# Designing a nanobody against a HicB-like antitoxin

The target is a HicB-like antitoxin domain-containing protein from Dethiosulfovibrionaceae.

Target sequence: MNKVPYYTYPAVFYPDGDGWSVEFPDLENCFTSADSLEEALIEAQSILEDCMYFREVQKDEIPEPTDVDTIVPPEGGLVQRVVADMGPTRRAWSKKSVKKTLTVPSWMEEELKKHEDINVSFILQEAIKKELNIKEPSL

Starting nanobody, numbered sequentially along the chain: QLQLVESGGGLVQAGGSLRLSCTASGSTLSMGWFRQGPGKEREFVAVILGSLDSLYYVDSVKGRFTISRDNAKNTLYLQMNSLKSEDTAVYYCAASEQSKRILAYWGKGTRVTVSS

The two are predicted to dock like this:
Amino acid sequence: MNKVPYYTYPAVFYPDGDGWSVEFPDLENCFTSADSLEEALIEAQSILEDCMYFREVQKDEIPEPTDVDTIVPPEGGLVQRVVADMGPTRRAWSKKSVKKTLTVPSWMEEELKKHEDINVSFILQEAIKKELNIKEPSL
Amino acid sequence: QLQLVESGGGLVQAGGSLRLSCTASGSTLSMGWFRQGPGKEREFVAVILGSLDSLYYVDSVKGRFTISRDNAKNTLYLQMNSLKSEDTAVYYCAASEQSKRILAYWGKGTRVTVSS
């Protein structure tokens, strides 16, 4: 298991219609677009993180990054290194859980039995994230 | 807060088909379907990444399932054909909100039961 904390790959940013496109020369199917360069820079990190996560999950090849100095962008474009932060990314898409033993008043359990559609674990996770101001994904 | 509502689950015979839908309350960057079978951990099924729709499928559903997205309706679909008993699971929609970097939101799930 290669749980590296970061990946770094060169990305090509270029004007495309009314906005900007981003692609990663080393990574097939890793591209996105945005309405502005500023948004494209932000979304480049996000799409790289997602692409690398699903490559890990599928056990696809993770290629060595191309040397940024060998990449010539299209006219009007630029090339920049993008860093994927894999810790938060893996937590966002991962569903690993642990048991936590809790008690509730008996009347609350009786009411919950009447509502089979209530997911108590989900409610607890949302409440904890709210108390802790955490942006992590819900299970 | 991005909200996701799944629909389309049900009971179906092996070899049959179902189409799942997931409607998001706002704009999404990436969306996908995950499933959790009895006694199993939740696994990814299919995802659409980014605004240009990069697609990934888990190997066990390739050729049988098709993921698609209608951005005008903020709706994700999963067409499931040639269903097998192994596809029995609760299917969850997940999405990241556009302009939010790390967050993924999850629906409550829709149950699919494939009978022999």

Every structure and binding outcome here comes from computation rather than measurement.

## 1. V47F

In this model, V47F appears to leave the nanobody worse at binding, so the starting design remains the running best. The binder's Val47 rests against target Phe54, and Phe47 also reaches target Trp93. However, binder Ser51 loses a backbone hydrogen bond to target Thr32, perhaps because the ring disturbs the fit.

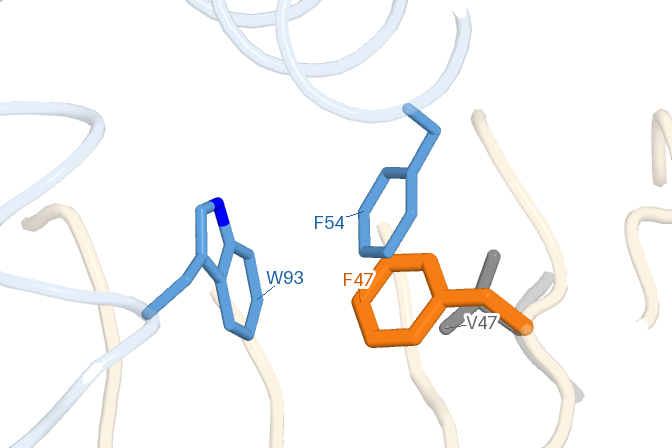
V47F beside Phe54 and Trp93, with the old side chain gray, the new one orange and target residues blue. These views use one predicted model apiece and draw its polar contacts as dashes; the text goes by what most predictions agree on, which may be fewer bonds.

## 2. V47E

Predicted affinity after V47E stands far below that of the running best, and no reliable pose emerges. Replacing valine beside target Phe54 probably buries a charge against a nonpolar surface, which is costly.

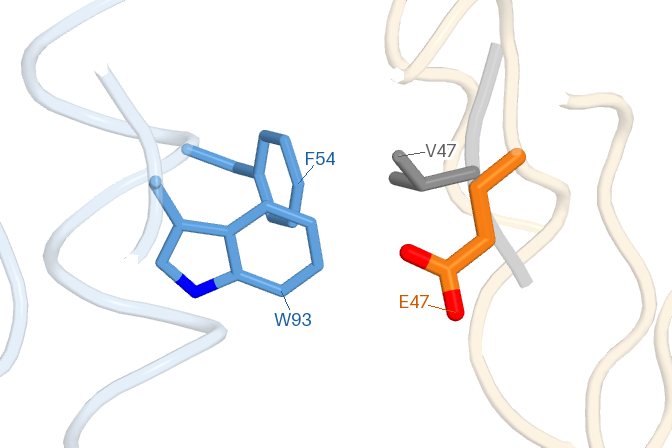
V47E with target Phe54 and Trp93.

## 3. S51P, L52G and S54T

The computed effect of S51P, L52G and S54T is strongly unfavorable, leaving the binder's placement uncertain. Previously, its Ser51 hydrogen-bonds to target Thr32 and Ser33, Leu52 covers target Phe31 and Thr32, and Ser54 bonds to target Asn29. Proline removes hydrogen-bond donors and glycine removes packing surface, but neither change is isolated.

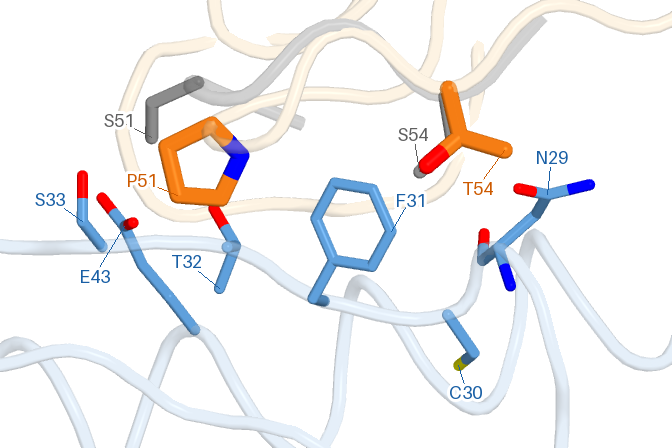
S51P and S54T laid onto the earlier pose, near target Asn29, Thr32 and Ser33.

## 4. L49R and Y56F

The model suggests that L49R with Y56F greatly loosens binding, with no convincing complex. Binder Leu49 lies against target Asp50, Cys51 and Phe54, and binder Tyr56 shares Phe54. A long, charged arginine may suit this patch poorly despite the nearby acid.

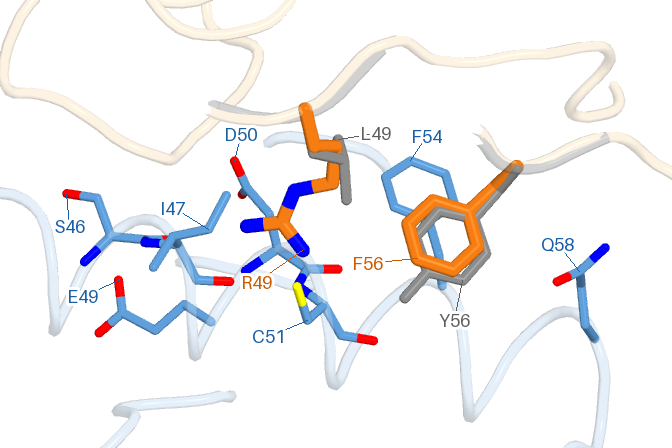
L49R and Y56F laid onto the earlier pose, near target Asp50, Cys51 and Phe54.

## 5. Y56F, S96I and R101N

With Y56F, S96I and R101N, predicted target engagement improves, and this candidate becomes the running best. Without the hydroxyl, binder Phe56 contacts target Cys51 as well as Phe54. Binder Ile96 meets target Trp93, where serine has no steady partner. Binder Asn101 gives up arginine's contacts, including a salt bridge to target Glu49. Added nonpolar contact plausibly outweighs that loss, though the contributions cannot be separated.

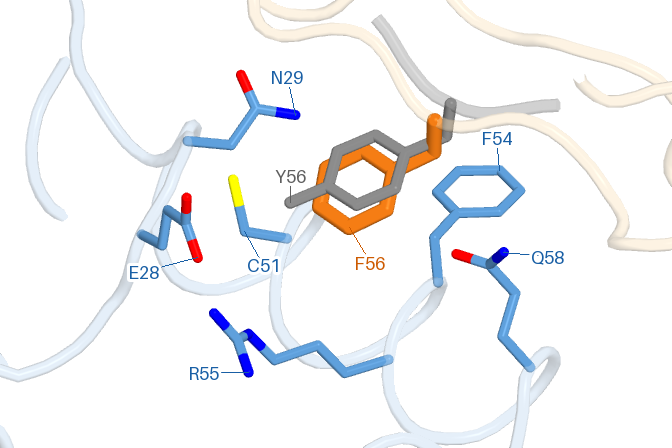
Y56F with target Cys51, Phe54 and Arg55.

## 6. L52Y and Y105R

L52Y and Y105R are predicted to make the nanobody bind worse. Its Tyr52 gains a hydrogen bond to target Ser33 but loses leucine's contact with Thr32, and binder Ser51 loses a bond to Ser33. Binder Arg105 only grazes target Pro137, where tyrosine sits snugly. Either change could be responsible.

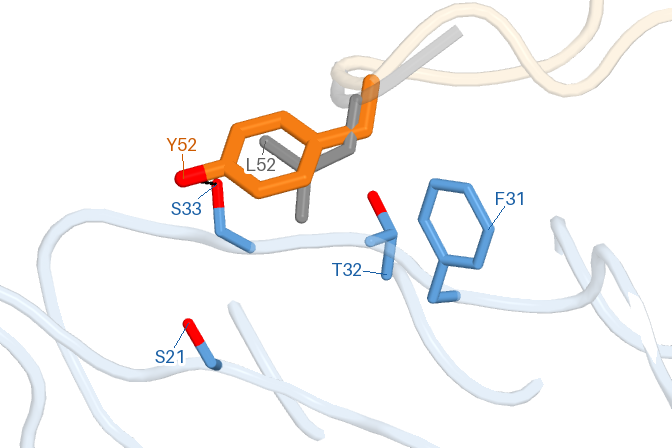
L52Y with target Phe31, Thr32 and Ser33.

## 7. Y105Q

In this model, Y105Q appears to leave binding no better or worse, and it is not kept. Binder positions 105 and 103 both lose contact with target Pro137, which suggests that this contact contributes little.

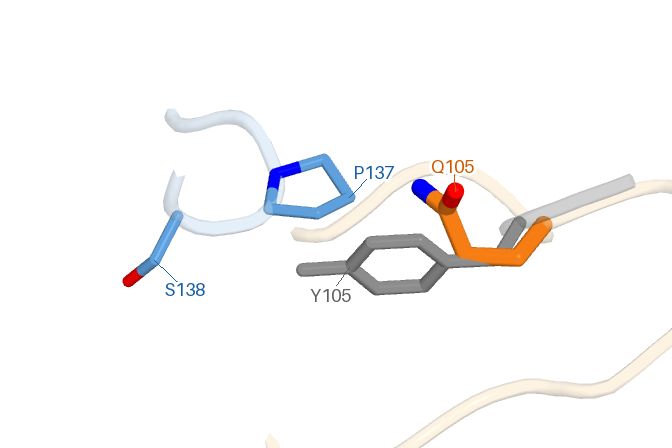
Y105Q with target Pro137 and Ser138.

## 8. G50L, S54Y and L55I

Computed affinity after G50L, S54Y and L55I stands far below that of the running best, without a dependable pose. Beforehand, binder Gly50 skims target Thr32 and Ile47, while binder Ser54 and Leu55 hydrogen-bond to target Asn29. The added bulk may crowd this closely fitted loop.

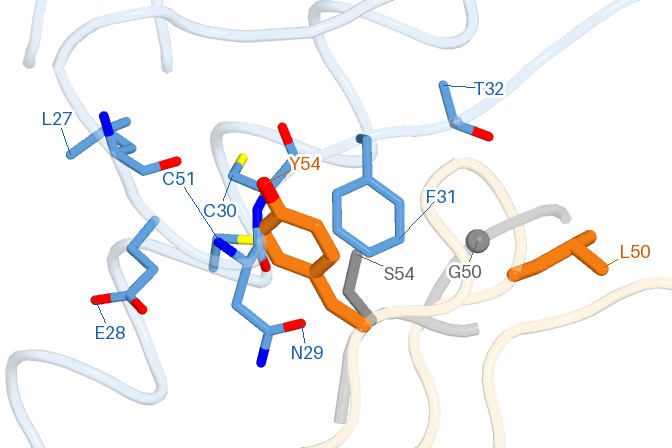
S54Y and G50L laid onto the earlier pose, near target Asn29, Phe31 and Thr32.

## 9. D53E

The predicted effect of D53E is neutral, so the binder keeps Asp53. Either acid only brushes target Phe31, and the extra length finds no new partner.

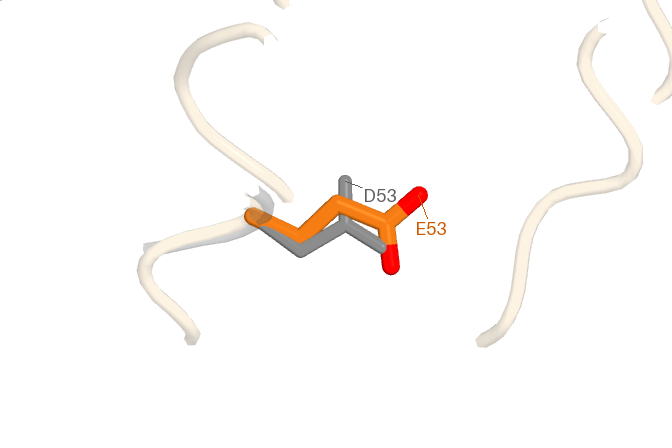
D53E, with no target residue close enough to draw.

## 10. L52D, K100R and I102E

The modeled complex suggests that L52D, K100R and I102E leave binding about the same, and none is carried forward. Binder Asp52 still contacts target Phe31 and Thr32 and hydrogen-bonds to Ser33. Binder Arg100 loses lysine's salt bridge to target Asp50, and Glu102 trades contact with target Pro137 for a place near the like-charged Glu49. Gains elsewhere, including a bond from binder Ser51 to target Glu43, may compensate.

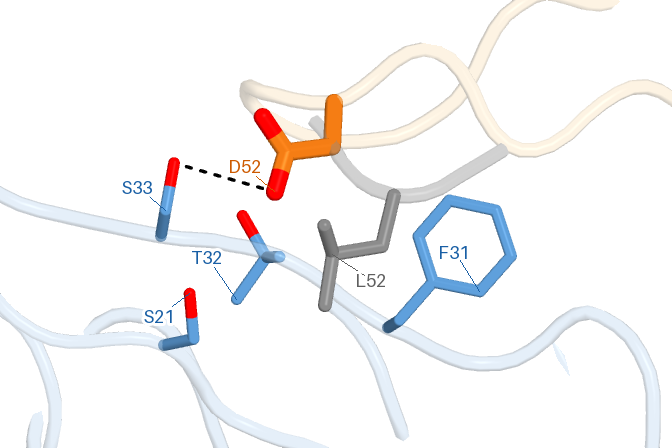
L52D with target Phe31, Thr32 and Ser33.

## 11. F56L

With F56L, predicted target engagement is reduced relative to the running best. Binder Leu56 still touches target Phe54 but no longer reaches Cys51. The larger, flat phenylalanine ring seems better shaped to span both.

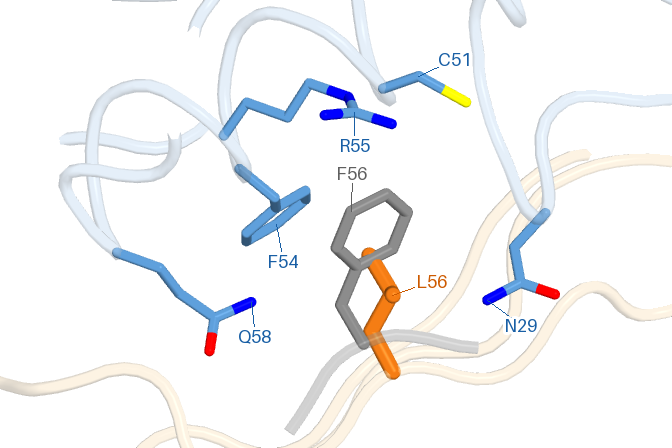
F56L with target Cys51, Phe54 and Arg55.

## 12. L29K and Y105W

L29K and Y105W are predicted to make the nanobody bind better, and both join the running best. Its Trp105 lies against target Glu126, whereas tyrosine contacts Pro137. Binder Lys29, like leucine, only lightly touches target Glu43 here, but it brings a complementary charge. The broader ring, the charge or both may help.

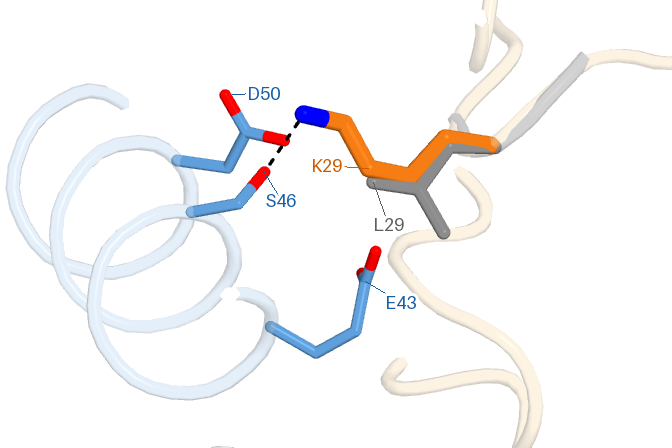
L29K near target Glu43, Ser46 and Asp50, with the old binder laid onto the new pose.

## 13. S54V

In this model, S54V appears to leave the nanobody better at binding, and it is carried forward. Binder Ser54 hydrogen-bonds to the target backbone at Asn29 and Phe31. Valine cannot, but it nestles against both residues and target Ile47, while binder Leu55 gains a backbone bond to Asn29. Compact nonpolar packing seems worth more here than the hydroxyl.

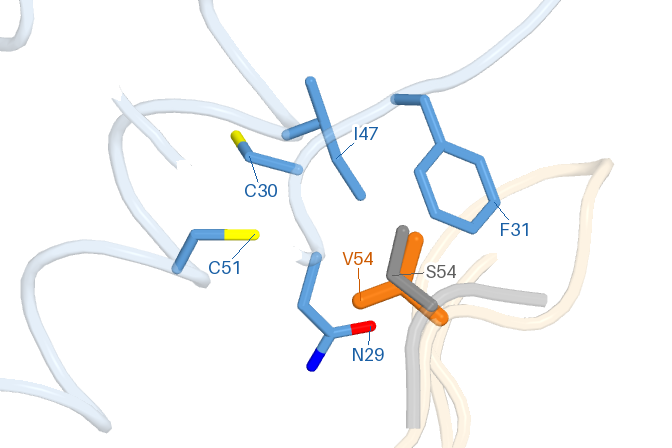
S54V with target Asn29, Phe31 and Ile47.

## 14. L49I and L103W

Predicted affinity after L49I and L103W stands far below that of the running best. Binder Ile49 loses leucine's contact with target Phe54, and position 103 leaves target Ile134 and Glu136 for Trp93. The pose shifts, and binder Ser30 parts from target Asp50 and Trp93. Either new shape could drive the movement.

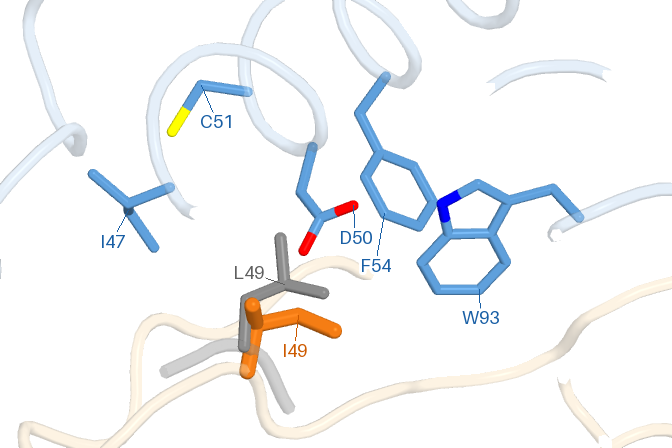
L49I with target Ile47, Asp50, Phe54 and Trp93.

## 15. L49F and L103R

The computed effect of L49F with L103R is unfavorable for binding. Binder Phe49 keeps leucine's partners and adds target Ile47, but Arg103 finds nothing steady to replace target Ile134 and Glu136. That loss may explain the result, although crowding by the ring remains possible.

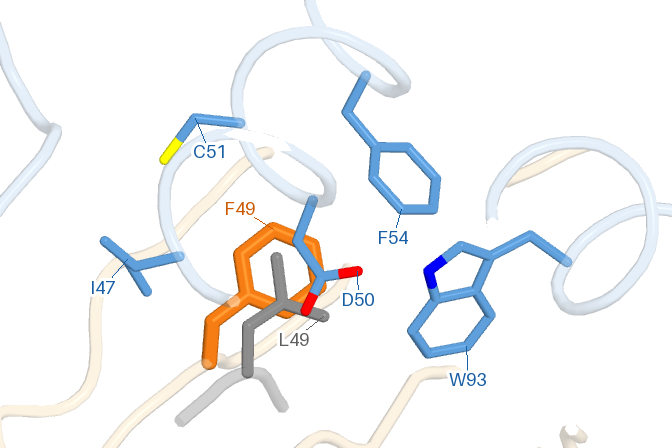
L49F with target Ile47, Asp50, Phe54 and Trp93.

## 16. L49Y

The model suggests that L49Y greatly loosens binding, and it yields no trustworthy pose. Binder Leu49 fits among target Asp50, Phe54 and Trp93. That space probably cannot accommodate a rigid ring tipped with a polar hydroxyl.

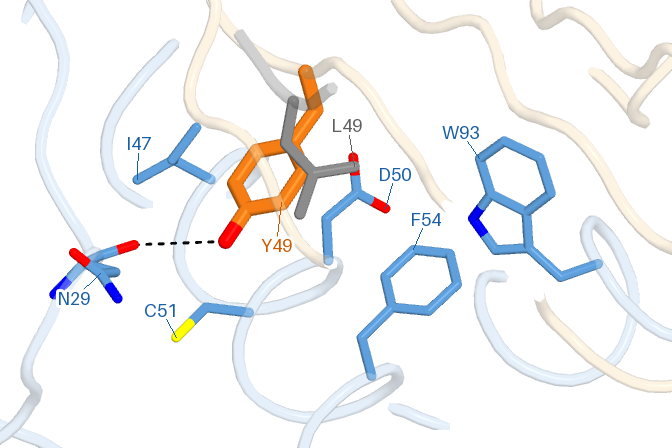
L49Y with target Ile47, Asp50, Phe54 and Trp93.

## 17. M31T

With M31T, predicted target engagement is comparable to the running best, so the binder keeps Met31. Both side chains make only glancing contact with target Trp93, consistent with a minor role.

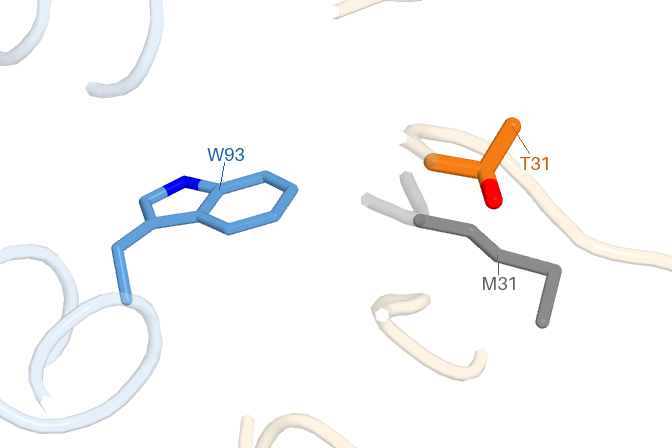
M31T with target Trp93.

## What this target wants from a binder

The best design overall is candidate 13, which carries L29K, S54V, Y56F, S96I, R101N and Y105W. It is predicted to bind far better than the starting design, with a confidently modeled interface.

Final sequence: QLQLVESGGGLVQAGGSLRLSCTASGSTKSMGWFRQGPGKEREFVAVILGSLDVLFYVDSVKGRFTISRDNAKNTLYLQMNSLKSEDTAVYYCAAIEQSKNILAWWGKGTRVTVSS

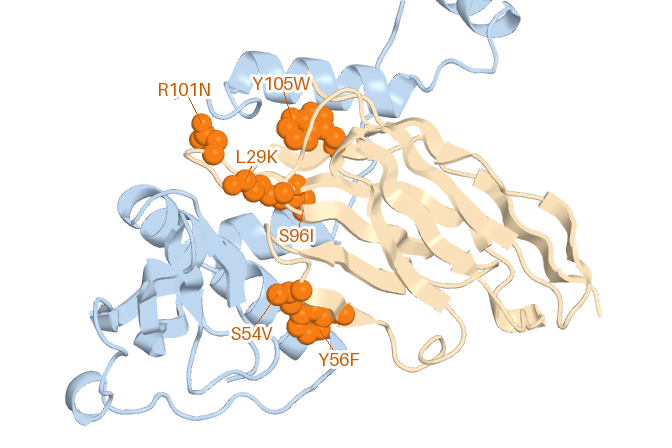
The final complex, with the target pale blue, the binder pale orange and side chains that differ from the start as orange spheres.

The predictions favor nonpolar cover over target Phe54 and Trp93. The binder supplies it with a compact Val47, a leucine at 49 and an aromatic Phe56, supported by Phe34, Phe44, Ile96 and Trp106. Beside target Asn29, Phe31 and Ile47, a small hydrophobic valine is favored at binder position 54.

Polar contacts surround this core. Binder Ser30 bonds to target Asp50, binder Ser51 bonds to target Thr32 and Ser33, and in the final model binder Lys29 forms a salt bridge with target Glu43. The binder's Lys29, Ile96, Asn101 and Trp105 all arrive in combinations, so their individual value is uncertain.

Binder positions 31 and 53 tolerate the changes tried. The predictions argue against an acid or a bulky ring at 47, a tyrosine at 49, a leucine at 56, and the triple changes tried across 50 to 55. Every candidate that replaces Leu49 or Leu103 fares worse, so the predictions favor keeping both leucines.